Mutating a nanobody against a viral capsid protein

Target, a Riboviria capsid protein: MPQLQQLVLTDRADTPVSHTFTPVDIQQNVGTVSERTGSPVADPIYSISNRRSGDNYKVTIKMSVPVVQNETVNGISRPVVVRSAYVQATFTFSKDSTEEERNNVVGMFADSFGTGKTLVNDTLVKLEGVY

Starting nanobody: QVQLAESGGGLVQPGGSLRLSCSASGGIDYIYAMGWYRQAPGKQRELVASINSGSDGYTNYADSVKGRFTISRDNVEKRVYLEMNNLKPEDTAVYYCNAGRGFSEYWGQGTQVTVSS

The site centered on the target's Arg36 to Ser39 loop and helical Pro40 and Val41, flanked by Asp43 and strand residues including Asp25, Lys62 and Tyr86. Numbering is sequential along each chain, not an antibody scheme. All structures and outcomes here were computed, with no experimental check. Each step mutated the nanobody and was compared with the parent, the best design up to then.

Step 1 was R101D in CDR3, where Arg101 had hydrogen-bonded to the target's Val41 backbone and touched Pro66 and Val81. It gave a large predicted gain and was kept. Asp101 made no steady contact, but the nanobody's framework Lys43 and Gln44 now reached target Asn74. Removing arginine may have let the nanobody settle better.

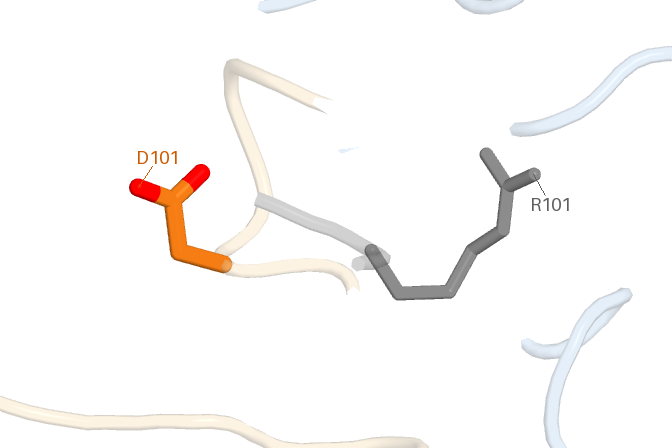
R101D, old binder overlaid on the new pose, with old side chain gray, new orange and target residues (none near enough here) blue. In every panel, a dashed line is a polar contact in that particular model; only those that persist from model to model count as bonds in the text.

Step 2 was G54V/Y58F in CDR2. Gly54 had grazed target Val24 and Asp25, while Tyr58 lay across Arg36, Gly38 and Pro40, hydrogen-bonding to the loop backbone and Asp43. Predicted affinity was far lower, and no reliable pose emerged. The missing hydroxyl or valine's bulk could be responsible.

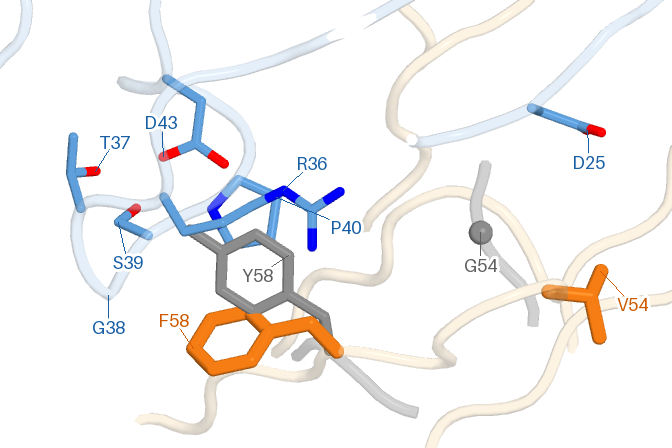
G54V/Y58F with target Asp25, Arg36 to Pro40, and Asp43.

Step 3, G54D/T59I, changed that glycine and Thr59, which had brushed target Gly38 and Pro40. The variant was expected to be a much weaker binder, its placement uncertain. Aspartate might repel target Asp25, though T59I was not tested separately.

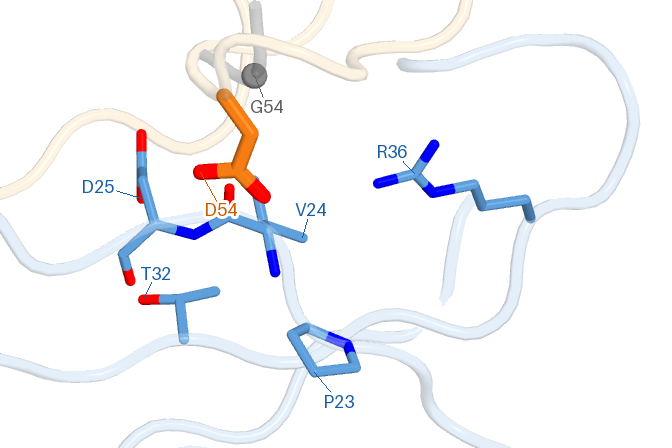
G54D on the parent's pose, near target Val24, Asp25 and Arg36.

Step 4 was D29V/Y30Q/G102W. In CDR1, Asp29 had skimmed target Gln28, and Tyr30 had hydrogen-bonded to Asp25 and rested against Gln27 and Thr32. CDR3's Gly102 had grazed Ile45, Ser64 and Tyr86. The result was a large predicted loss, without a dependable pose. Losing the tyrosine ring and squeezing in tryptophan were both plausible causes.

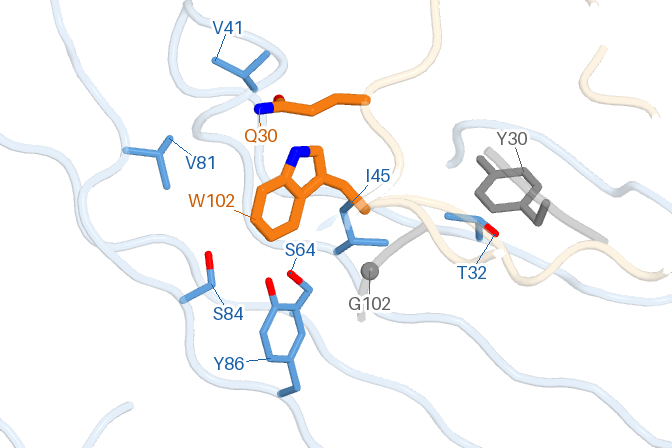
Y30Q and G102W with target Thr32, Ile45, Ser64 and Tyr86.

Step 5, S50D/G102N, changed the same CDR3 glycine and CDR2's Ser50, which had touched target Pro40. The pair was predicted to stabilize the complex and was carried forward. Asp50 hydrogen-bonded to Ser39 and the Val41 backbone, while Asn102 bonded to Ser47 and met Ile45 and Lys62. Carboxylates suit the exposed backbone amides at a helix's start, which may explain part of the gain.

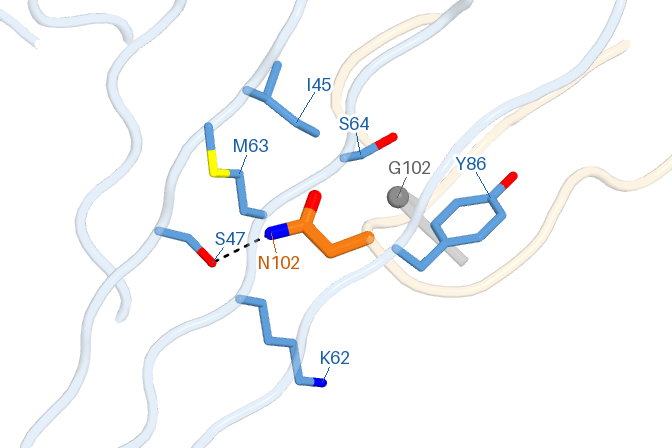
G102N with target Ile45, Ser47 and Lys62.

Step 6 was N52A/D101F/F103A. Asn52 had leaned on target Pro40, while Asp101 and Phe103 by now only brushed Tyr86. Predicted affinity was higher, making this the parent. Ala52 still met Pro40, Ala103 sat against Tyr86, and Phe101 found no steady partner. The nanobody's Ser53 gained a hydrogen bond to Gln27 and its Gly54 backbone one to Asp25, while Asn102 traded its earlier contacts for a bond to Lys62. A smaller residue 52 perhaps let CDR2 sit closer, but no mutation could be credited alone.

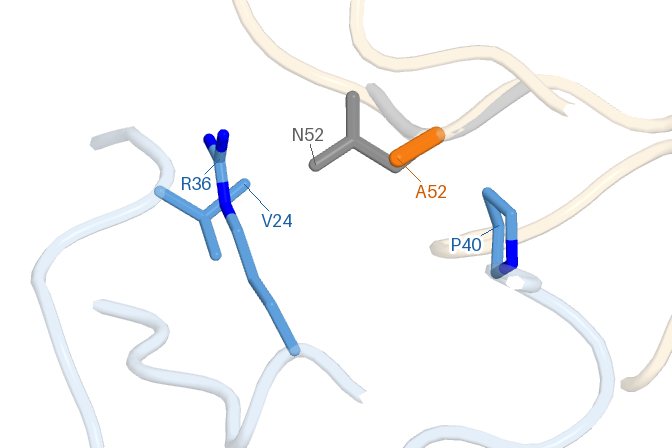
N52A with target Val24, Arg36 and Pro40.

Step 7, Y58D, replaced the tyrosine spanning the target's central loop and Asp43. It was predicted to bind far more weakly, with no trustworthy pose. Aspartate probably could not cover the loop as the ring had, and might repel Asp43.

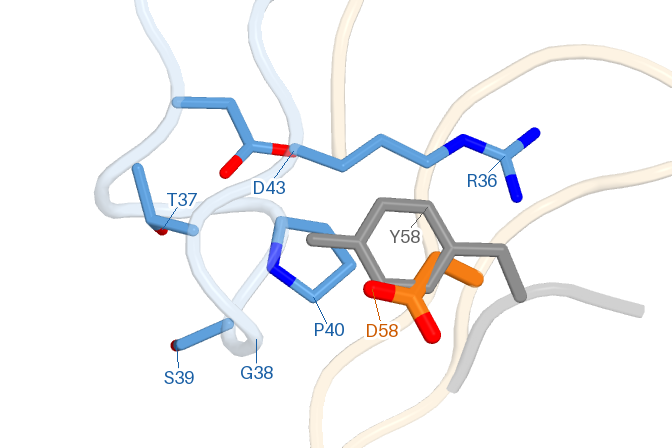
Y58D on the parent's pose, beside target Arg36 to Pro40 and Asp43.

Step 8 was A103K, at the alanine touching target Tyr86. This was a predicted loss. Lys103 kept that contact and Phe101 reached Ile45, but hydrogen bonds from Asn102 to target Lys62 and from Gln44 to the Asn74 backbone disappeared. A positive charge may be unwelcome near Lys62.

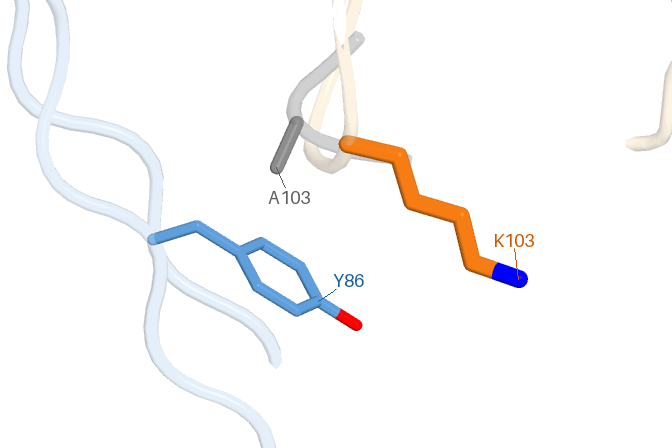
A103K with target Tyr86.

Step 9 was D29H/Y32F/S53D. Asp29 had grazed target Gln28. Tyr32 had nestled among Val24, Pro40 and Ile45, hydrogen-bonding to Ser34 and Asp43, and Ser53 had bonded to Asp25 and Gln27. The trio was predicted to destabilize the complex severely, leaving the pose unresolved. Removing tyrosine's hydroxyl or placing an acid beside Asp25 could each have contributed.

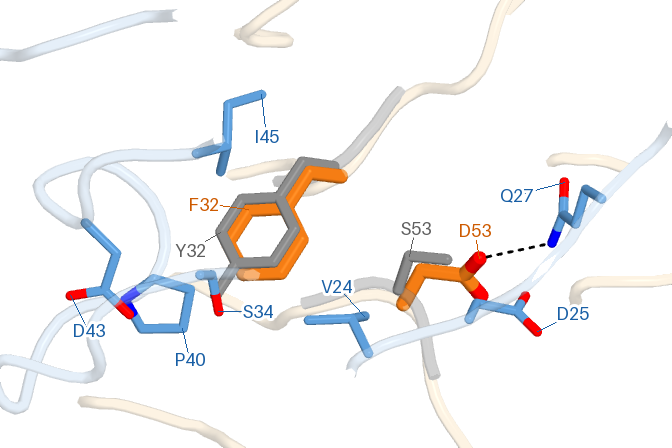
Y32F and S53D with target Asp25, Gln27, Ser34 and Asp43.

Step 10, I51A/S53L/Y58T, changed Ile51, barely in contact with target Pro40, along with the serine bonded to Asp25 and Gln27 and the loop-covering tyrosine. Predicted affinity fell steeply, and no credible pose remained. Leucine cannot make serine's side-chain bonds, and threonine likely lacked tyrosine's reach.

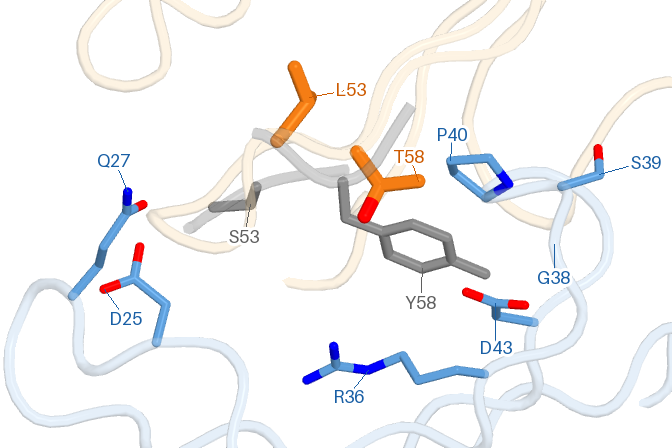
S53L and Y58T with target Asp25, Gln27, Pro40 and Asp43.

Step 11 was Y32R/S53D/G54T, altering the tyrosine bonded to target Ser34 and Asp43 and two residues bonded to Asp25. A much weaker binder was expected, and the pose shifted. Arg32 bonded to Ser64, Ser84 and the Val41 backbone, Thr54 bonded to Arg36, and Asp53 hardly engaged. The nanobody's Tyr30 left Asp25 and Gln27 for Tyr86. The new bonds apparently could not replace the original fit.

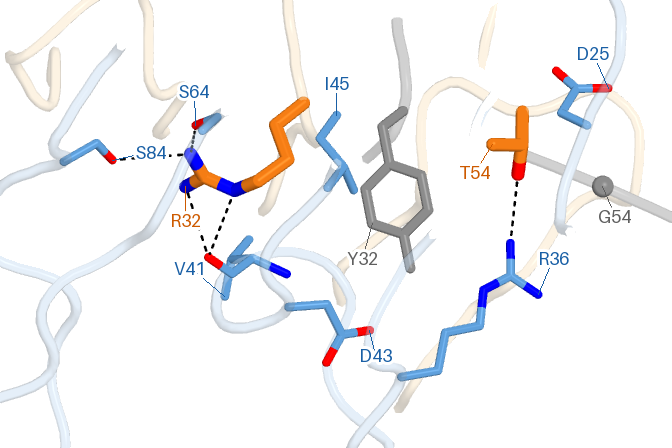
Y32R and G54T with target Asp25, Arg36, Val41, Ser64 and Ser84.

Step 12 was A52Y/N98V. Ala52 had rested on target Pro40, and CDR3's Asn98 had skimmed Val41. The predicted loss was large and the placement unreliable. Tyrosine was possibly too big for the space over Pro40, though N98V may have mattered too.

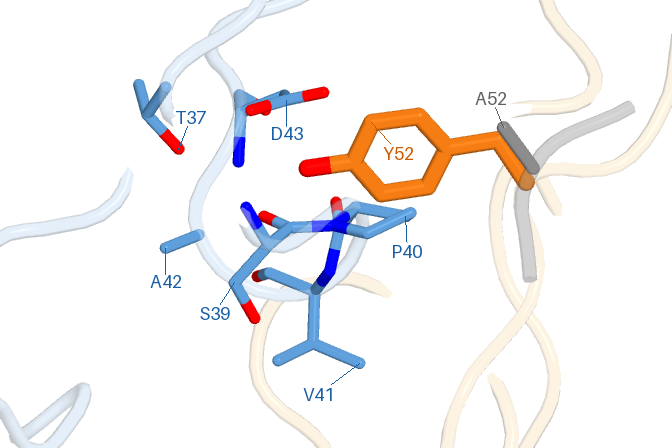
A52Y on the parent's pose, near target Ser39, Pro40 and Val41.

Step 13, I51F, changed only the isoleucine grazing target Pro40. It was predicted to bind far more weakly, with no convincing pose. So faint a contact does not explain this; the ring may have disturbed the packing beneath CDR2.

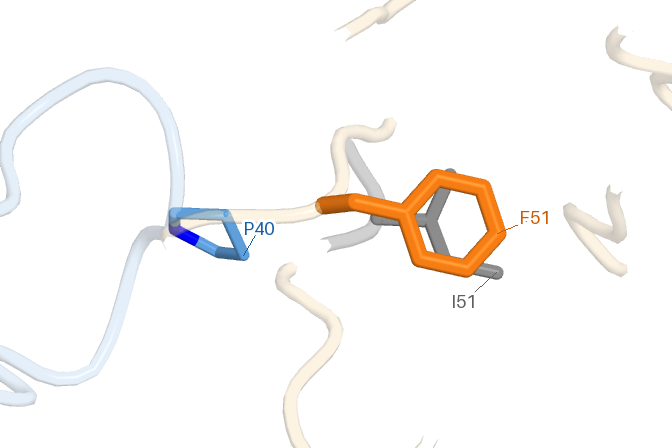
I51F on the parent's pose, with target Pro40.

Step 14, A103F, put phenylalanine back where alanine touched target Tyr86. Predicted affinity was essentially unchanged, and the parent stayed. Phe103 added contacts with Val87 and Gln88, while Asn102 lost its bond to Lys62. F103A therefore probably contributed little to step 6.

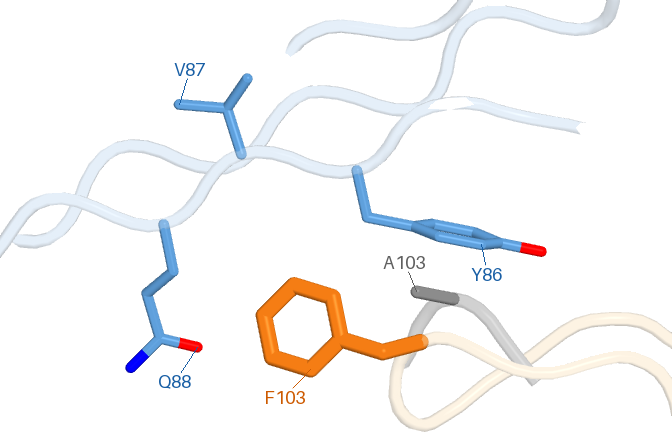
A103F with target Tyr86, Val87 and Gln88.

Step 15, D50S/N102G, reverted the residues bonded to target Ser39, Val41 and Lys62. This was predicted to destabilize the complex. Ser50 touched only Pro40, Gly102 made just faint contacts, and the framework lost its hold on Asn74. That supported the pair's value without separating the two.

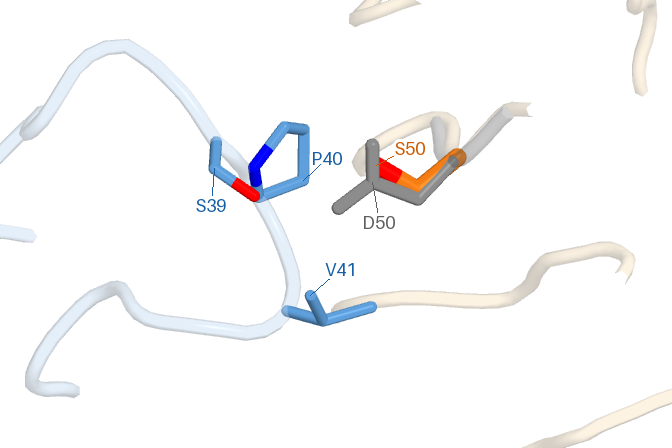
D50S with target Ser39, Pro40 and Val41.

Step 16 was A33F/I51W/A52M. All three old residues had touched target Pro40, Ile51 only lightly, and Ala33 had also met Val41. Predicted affinity was far lower, with no settled pose. Three larger side chains probably overcrowded this area.

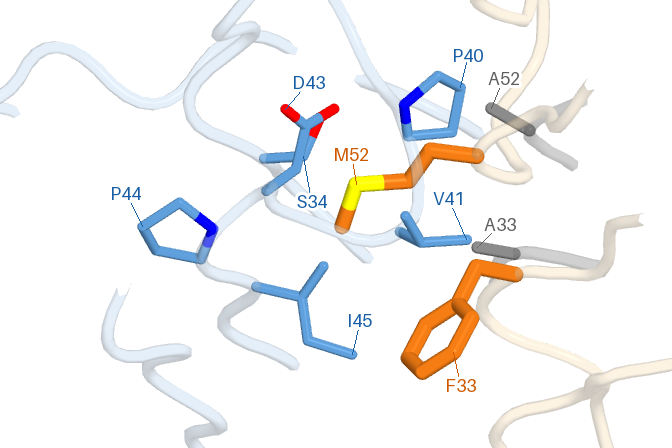
A33F and A52M on the parent's pose, around target Pro40, Val41 and Asp43.

Step 17 was D29N, at the aspartate skimming target Gln28. Predicted binding stayed about level, and the mutation was not kept. Asn29 made the same faint contact, suggesting the charge mattered little.

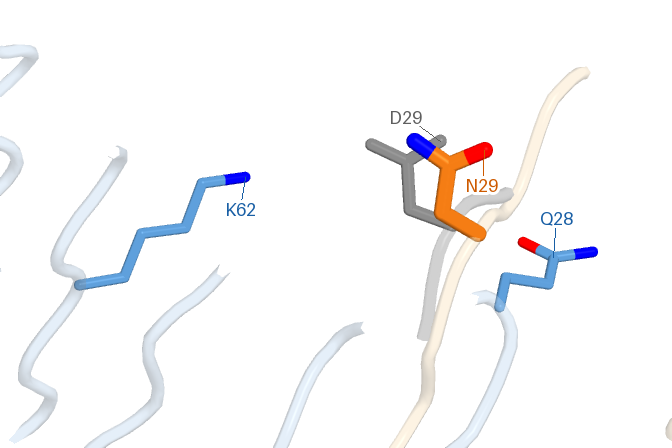
D29N with target Gln28 and Lys62.

The best design came from step 6 and carried S50D/N52A/R101F/G102N/F103A. It had a confidently modelled interface and was predicted to bind far more tightly than the start.

Final sequence: QVQLAESGGGLVQPGGSLRLSCSASGGIDYIYAMGWYRQAPGKQRELVADIASGSDGYTNYADSVKGRFTISRDNVEKRVYLEMNNLKPEDTAVYYCNAGFNASEYWGQGTQVTVSS

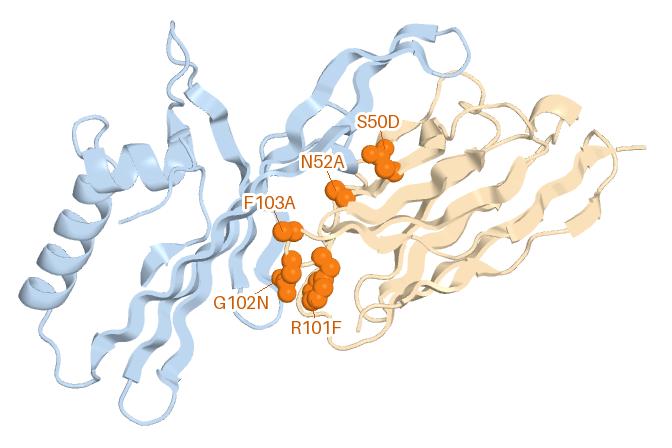
The final complex, target pale blue and nanobody pale orange, with changed side chains as orange spheres.

The predictions favored a close fit around the target's Pro40 and Val41, with nanobody Tyr32 and Tyr58 supplying rings and hydrogen bonds to Asp43, alanines at 33 and 52, and Asp50 bonding to the helix's start. Tyr30, Ser53 and Gly54 suited target Asp25, and Asn102 offered a polar partner for Lys62. Salt bridges from Asp56 to target Arg36 and Glu46 to Arg78 were present but never varied. Position 101 needed no steady contact, and 103 accepted alanine or phenylalanine.

The predictions argued against Arg101, Lys103, Phe51 and Asp58, each tested alone. On weaker evidence from combined mutations, they also disfavored replacing Tyr30 or Tyr32, crowding Pro40, and putting acidic or bulky side chains at 53 and 54.